Engineer: A histidine, the residue that Hpt domains use to relay a phosphoryl group, lies at the site on our target, an Hpt domain-containing protein from Roseobacteraceae.

The target sequence is: MINWDRVTELREEIGPEDFAEVVEIFLEEVEQVTSRLETAPSMASLGADLHFLKGGALNLGFNAFSTLCQAGETSCAEGTPESVDIARILQAYAESKAEFQAQLNA

The starting design, a minibinder of 85 residues, is: HMTPKEQKRYKELSKIVYKRLDEIVNNGGKDLSGVVEKIAKGASKMALEIMLKYLVHLFSPDSDKTKRKNIVKYIKIVKKALRKL

Predicted structure:
């Protein structure tokens, strides 16, 4: 689920002329991390990775994704990084990105 | 696909750029667009790309409105500099 009020706020803050490019930069930064988690996750860095993803998710209004990132970050801080459902987190990102891009182009 | 030498240079430049942008962004709400313009004018393409990505990273929903507004101005300045390269 996406917080469309946040997306609107972001668009107003950036300006409509630059919004698409800045969003692409946000997505690129997030995807550098999600790609690494998909192909070569590291339990040693997972907490930091999820913290970073949470920040990017909040900027884009990807609330469902950010909630899962926060839960995973908490698990890492409690010493149970192996309990983190990375596949579910990556699925939530993919679903959020798809919904975001579909509505943005509507 | 950066070479190991390019990766080392990127990491070294990132440390410099991160520190400088942290100082600019955390300057008590002051608009330092003029400083950013001077830096961007002399920066390499790699430095500009690092600046842009880091400014997007610093654009936090937890930051106050003045800080976020300034970061947007800085993003636009760096983006314009990149277009000229």
């Amino acid at each position: 689920m996406i917080n469309w009020d946040r997306v609107t706020e972001l668009r107003e803050e950036i300006g409509p002329e630059d919004f698409a490019e800045v969003v692409e930069i946000f997505l690129e930064e997030v995807e550098q991390v999600t790609s690494r988690l998909e192909t070569a996750p590291s339990m040693a860095s997972l907490g930091a990775d999820l913290h970073f993803l949470k920040g990017g998710a909040l900027n884009l209004g990807f609330n469902a994704f950010s909630t899962l990132c926060q839960a995973g970050e908490t698990s890492c801080a409690e010493g149970t990084p192996e309990s983190v459902d990375i596949a579910r987190i990556l699925q939530a990102y993919a679903e959020s990105k798809a919904e975001f891009q579909a509505q943005l182009n509507a | 696909h950066m070479t190991p030498k390019e990766q080392k240079r990127y990491k070294e430049l990132s440390k410099i750029v991160y520190k400088r942008l942290d100082e600019i962004v955390n300057n008590g709400g002051k608009d330092l667009s003029g400083v950013v313009e001077k830096i961007a004018k002399g920066a390499s393409k790699m430095a500009l790309e690092i600046m842009l990505k880091y400014l997007v990273h610093l654009f936090s929903p937890d930051s106050d409105k003045t800080k976020r507004k300034n970061i947007v101005k800085y993003i636009k300045i760096v983006k314009k500099a990149l277009r000229k390269l």

How are its variants ranked?

Analyst: Every structure and outcome is computed, not measured, with each effect coming from a comparison of predicted interfaces. Each design makes one swap in the best design so far and is judged against it.

Engineer: Does K to E at position 76 render the binder less effective at binding the target?

Analyst: Yes, it is predicted to be less effective. K76, on binder helix 4, hydrogen-bonds to the backbone of target I14 and rests against target D18. With glutamate, no reliable bound arrangement emerges. Glutamate cannot donate that hydrogen bond, and its charge is probably unwelcome beside D18. K76 stays.

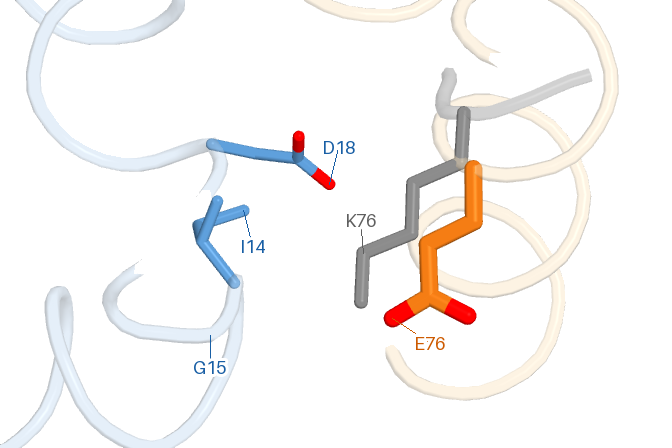
K to E at position 76, with the old side chain in gray, the new one in orange, and target I14, G15 and D18 in blue. Each close-up shows one of several predicted models, with close polar atoms joined by dashes; the description keeps to bonds found in a majority of the models.

Engineer: Should V to K at position 72 go into the affinity-maturation round?

Analyst: No, it seems to undermine predicted binding. V72, also on helix 4, lies against target E13 and I14. The lysine design has no dependable placement, so I can only infer that a long, charged side chain is a poor partner for the nonpolar I14.

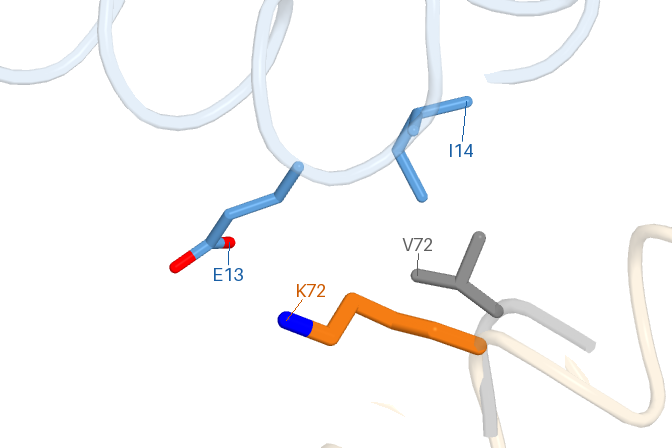
V to K at position 72, with target E13 and I14.

Engineer: What's the verdict on K to H at position 76?

Analyst: Neutral, with predicted binding about the same. Histidine gives up the contact with target D18 but keeps the hydrogen bond to the I14 backbone. Set beside the glutamate result, that suggests a hydrogen-bond donor matters more here than lysine itself. Ties are not carried forward, so the start remains the best design so far.

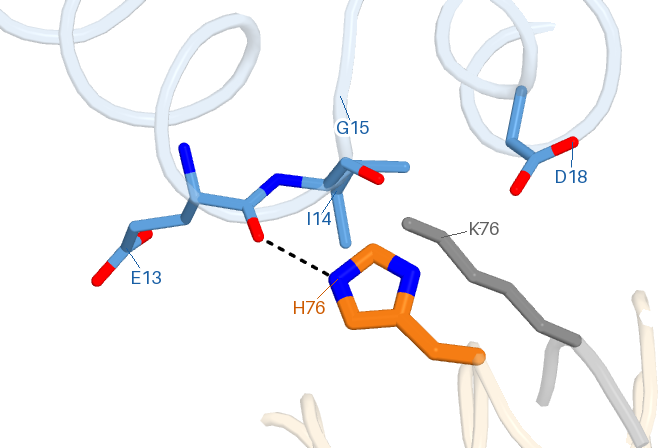
K to H at position 76, with target E13, I14, G15 and D18.

Engineer: What would you expect from F to L at position 59?

Analyst: Expect roughly unchanged binding. F59, on binder helix 3, covers target L10 and E13, whereas leucine meets target F26. The binder's backbone hydrogen bond to target N59 survives. One hydrophobic contact seems to stand in for another, and F59 stays.

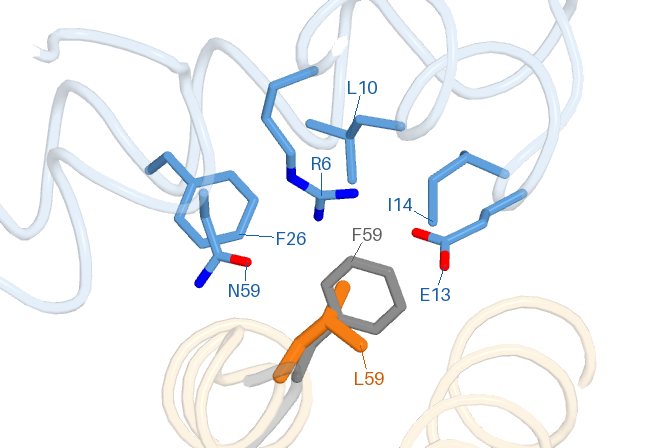
F to L at position 59, with target L10, E13, F26 and N59 among the residues drawn.

Engineer: Good or bad for binding: K to A at position 53?

Analyst: Neither, as modelled. K53 on helix 3 forms a salt bridge with target E29, while alanine only grazes E29 and F52. The binder shifts: its L52 and V56 leave target I25, its I75 arrives there, and its L52 meets E29. Either the salt bridge is dispensable or the rearrangement compensates. K53 is kept.

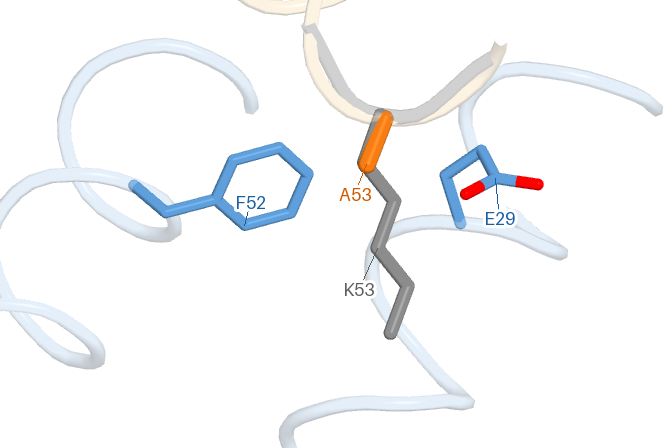
K to A at position 53, with target E29 and F52 and the old binder laid onto the new pose.

Engineer: Does P to Q at position 61 make the binder less effective?

Analyst: No, it is predicted to be far more effective. P61 on helix 3 sits against target L58 and N59. Glutamine instead lies on target F52 and hydrogen-bonds to its backbone. Nearby, binder H57 gains packing and a hydrogen bond with target E29, and binder S60 meets target F26. Proline has no backbone NH and strains a helix, so removing it may help this whole stretch settle. With Q61, this becomes the best design so far.

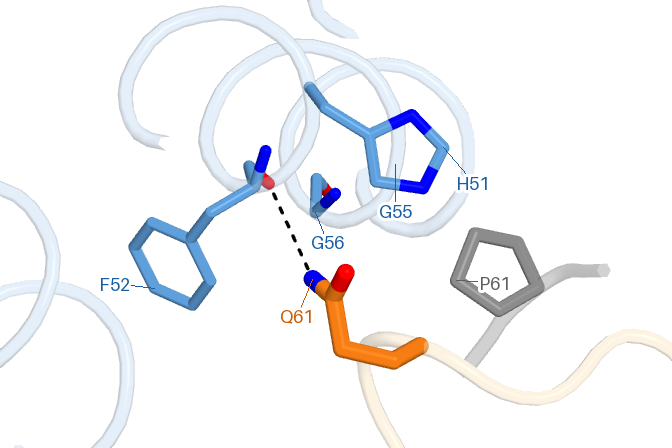
P to Q at position 61, with target H51, F52, G55 and G56 and the old binder laid onto the new pose.

Engineer: Should L to R at position 52 go forward into maturation?

Analyst: No, it appears to undermine modelled binding severely. Binder L52, on helix 3, leans on target I25. Arginine still touches I25 and adds a salt bridge with target E21, so the contacts don't explain the loss. Perhaps leucine covers that nonpolar surface better without partly burying a charge.

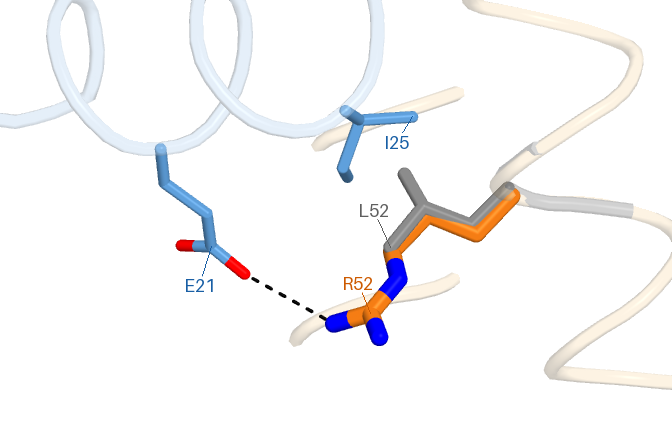
L to R at position 52, with target E21 and I25.

Engineer: What's the verdict on S to M at position 60?

Analyst: Favourable, with a large gain in predicted binding. Serine, on helix 3, touches target F26 and makes a backbone hydrogen bond to target N59. Methionine keeps both and also fits against target L10, N59 and L60, while binder K53 picks up target I25. The long, flexible, nonpolar side chain probably fills a hydrophobic pocket that serine leaves mostly empty. The best design so far now carries M60 and Q61.

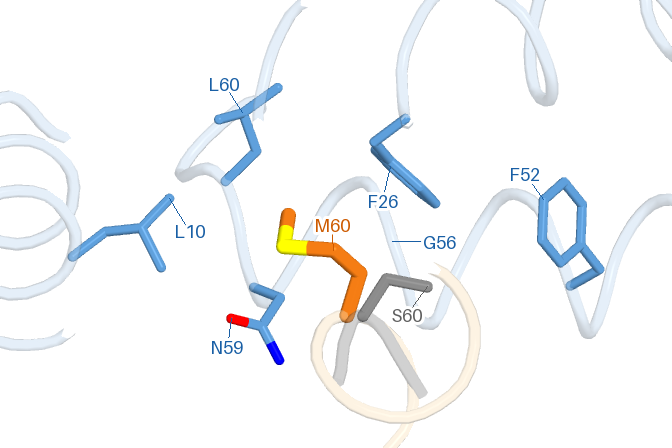
S to M at position 60, with target L10, F26, F52, G56, N59 and L60.

Engineer: What would you expect if K to F at position 79 were tested against the target?

Analyst: Expect about the same binding. K79 on helix 4 forms salt bridges with target D18 and E21. Phenylalanine lies across those residues and extends to V22 and I25. Binder R83 takes over the salt bridges, and binder K53 leaves I25. The substitute charge and wider packing may offset the losses. K79 stays.

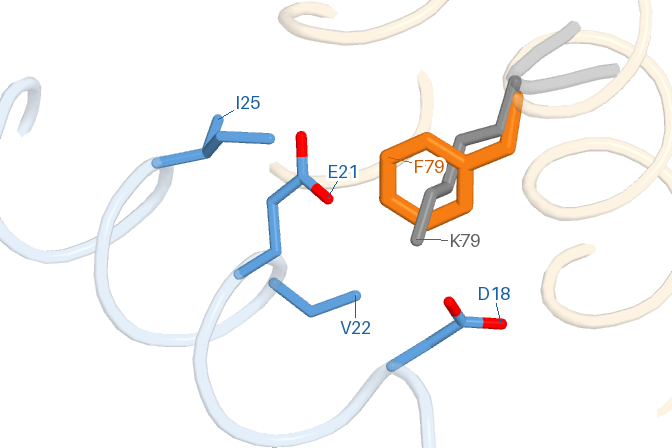
K to F at position 79, with target D18, E21, V22 and I25.

Engineer: Good or bad: D to Y at position 62?

Analyst: Neither good nor bad, by prediction. This binder loop position only brushes target N59 with either side chain, so it probably contributes little. Binder M60 loses its contact with target L10 at no evident cost, and D62 is retained.

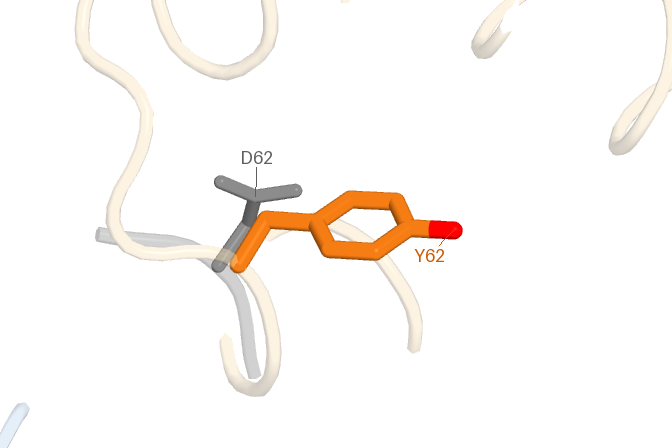
D to Y at position 62, with no target residue near enough to be drawn.

Engineer: Does M to F at position 60 leave the binder less effective?

Analyst: No, it is computed to be about equally effective. The ring keeps methionine's contacts with target L10, F26, N59 and L60 and adds V22, while binder K53 loses target I25. The pocket seems to accept either large hydrophobic side chain. M60 stays.

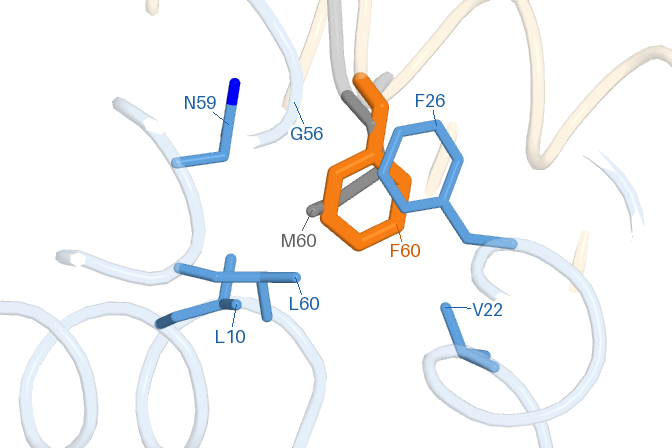
M to F at position 60, with target L10, V22, F26, G56, N59 and L60.

Engineer: Does K to Y at position 79 belong in the maturation round?

Analyst: No, predicted binding is far weaker. Tyrosine gives up lysine's salt bridges with target D18 and E21 and rests only on I25. The binder moves, its V56 losing target V22 and its H57 losing the hydrogen bond to target E29. Phenylalanine is tolerated, so the added hydroxyl may be hard to accommodate, and this time binder R83 does not take over the salt bridges.

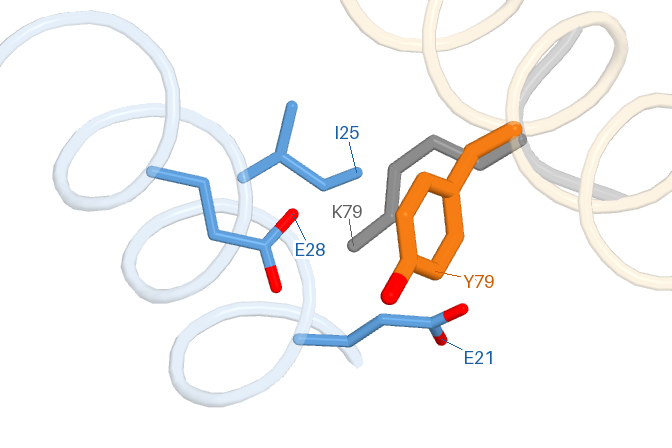
K to Y at position 79, with target E21, I25 and E28 and the old binder laid onto the new pose.

Engineer: And the verdict on M to R at position 60?

Analyst: Unfavourable, with much weaker binding predicted. Arginine keeps target F26 but leaves L10 and L60 for target F52, G56 and a salt bridge with E29. Binder H57 loses its packing against F52, and binder Q61 its hydrogen bond there. The charge apparently avoids the hydrophobic pocket and disturbs its neighbours instead.

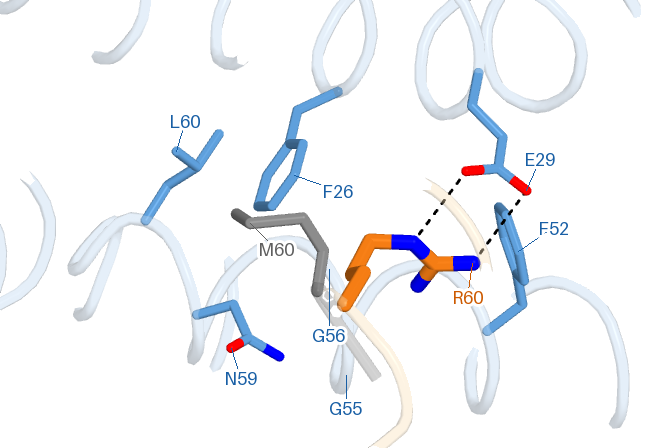
M to R at position 60, with target F26, E29, F52, G56 and L60 among the residues drawn.

Engineer: What would you expect with Q to M at position 61?

Analyst: Expect little change in binding. Methionine loses the hydrogen bond to the backbone of target F52, but still lies against that residue and adds target F26 and G55. Packing may replace the bond, or much of glutamine's advantage may come from simply removing proline. Q61 remains.

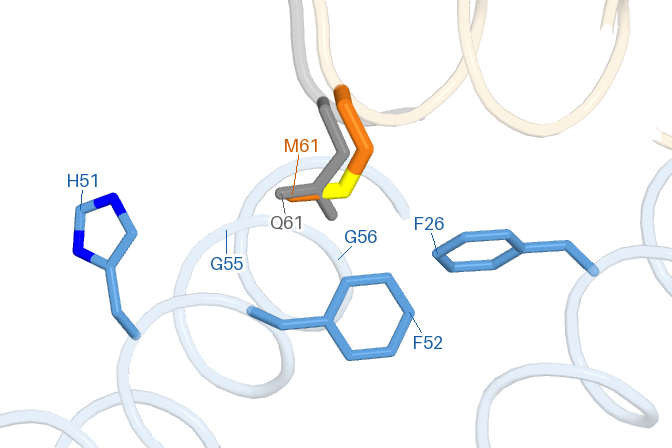
Q to M at position 61, with target F26, H51, F52, G55 and G56.

Engineer: Is V to F at position 56 good or bad for binding?

Analyst: Bad, by a wide predicted margin. V56 on helix 3 nestles among target V22, I25 and F26. Phenylalanine keeps V22 and F26 but loses I25, and the binder is displaced, pulling its H57 off target E29 and its K53 off I25. The ring is probably too bulky for so close an approach.

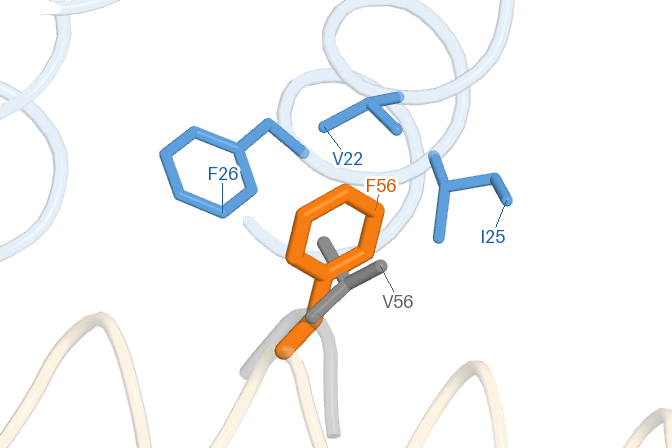
V to F at position 56, with target V22, I25 and F26.

Engineer: Does M to L at position 60 render the binder less effective?

Analyst: Yes, less effective in the prediction. Leucine keeps target L10, F26 and N59, along with the backbone hydrogen bond, but misses the target's L60. Methionine and phenylalanine both touch that residue, which suggests the pocket rewards reach as well as hydrophobicity.

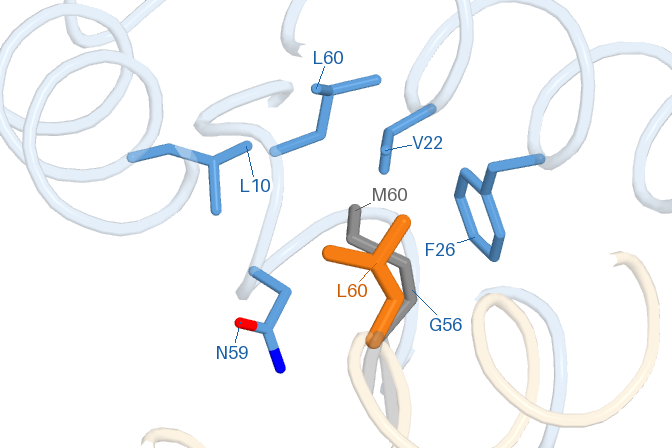
M to L at position 60, with target L10, V22, F26, G56, N59 and L60.

Engineer: Should V to M at position 56 go into the maturation round?

Analyst: No, it seems to cut predicted binding sharply. Of valine's target partners, V22, I25 and F26, methionine holds only F26. The binder shifts and its H57 again parts from target E29. New contacts, such as binder I75 with target I25, do not make up for it. Even a flexible side chain appears too large here.

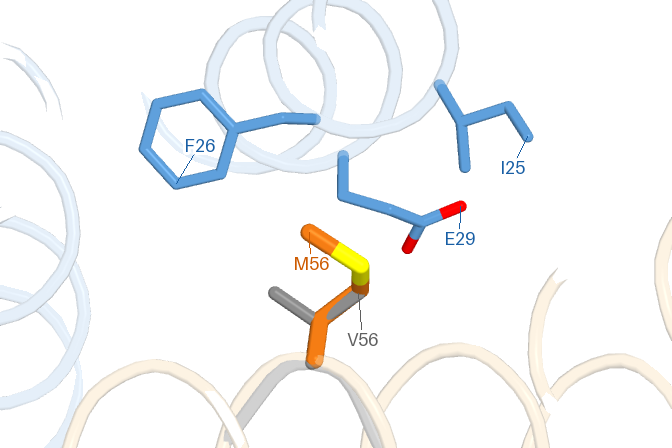
V to M at position 56, with target I25, F26 and E29 and the old binder laid onto the new pose.

Engineer: What's the verdict on I to F at position 75?

Analyst: Neutral, with computed binding essentially unchanged. I75 on helix 4 hardly reaches target V22. Phenylalanine settles against target D18, E21 and V22, but binder K79 loses its packing on D18. The ring may largely take over a neighbour's surface, and I75 stays.

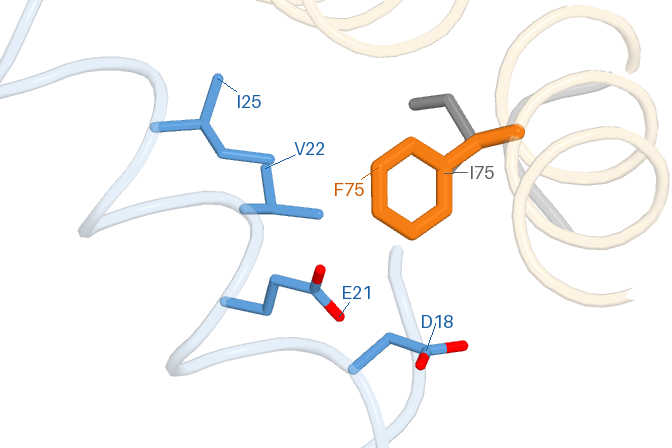
I to F at position 75, with target D18, E21, V22 and I25.

Engineer: What would you expect if R to Y at position 68 were applied?

Analyst: Expect much weaker binding, most likely. R68 on helix 4 makes a salt bridge with target E13 and a hydrogen bond to target N59, despite the like charge of target R6 nearby. Tyrosine finds no lasting contact, and binder K53 slips off target I25. The arginine's polar links probably anchor this end of the helix.

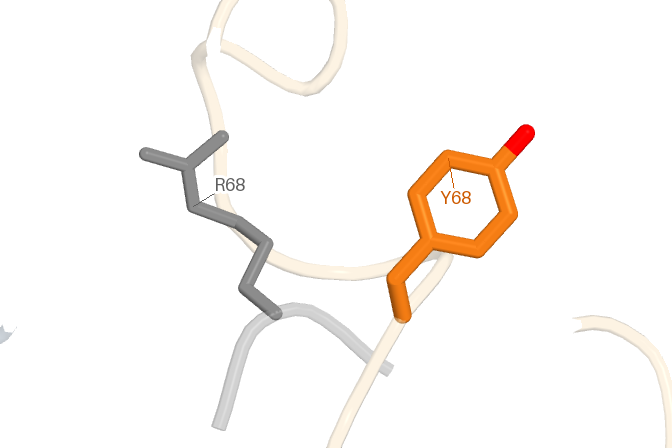
R to Y at position 68, with the old binder laid onto the new pose and no target residue near enough to be drawn.

Engineer: Which design ranks highest overall?

Analyst: The one combining P to Q at position 61 with S to M at position 60. It ranks far above the start, and its interface is predicted with confidence.

Its sequence is: HMTPKEQKRYKELSKIVYKRLDEIVNNGGKDLSGVVEKIAKGASKMALEIMLKYLVHLFMQDSDKTKRKNIVKYIKIVKKALRKL

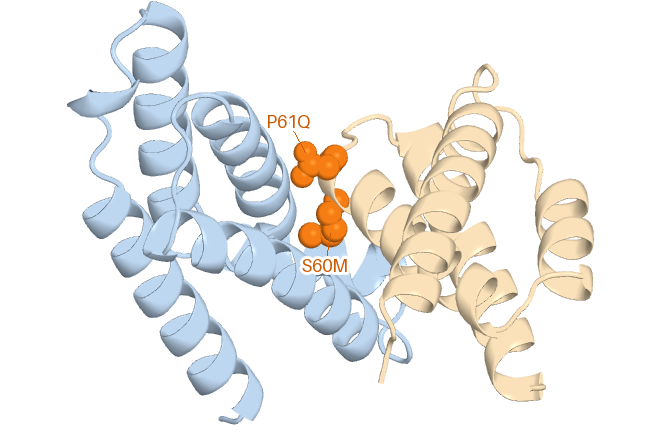
The whole final complex, with the target in pale blue, the binder in pale orange and the side chains that differ from the start as orange spheres.

Engineer: So what does this target want from a binder?

Analyst: The predictions favour a closely fitted hydrophobic face on binder helix 3. Position 60 does best with methionine or phenylalanine, long enough to span target L10, F26 and L60. Position 56 suits a compact valine against target V22, I25 and F26, and position 52 a leucine on I25. Position 59 takes phenylalanine or leucine. Position 61 favours glutamine or methionine against target F52, with binder H57 nearby hydrogen-bonding to target E29.

On helix 4, they favour partners for the target's acidic rim: arginine at 68 for E13 and N59, valine at 72 against I14, and a hydrogen-bond donor at 76 for the I14 backbone. Lysine at 79 pairs with target D18 and E21, though phenylalanine ties, with binder R83 supplying the charge.

They argue against proline at 61, a short or charged side chain at 60, extra bulk at 56, positive charge at 52 or 72, glutamate at 76, and tyrosine at 68 or 79. A new salt bridge is no guarantee either: arginine forms one at both 52 and 60, and each time predicted binding falls sharply.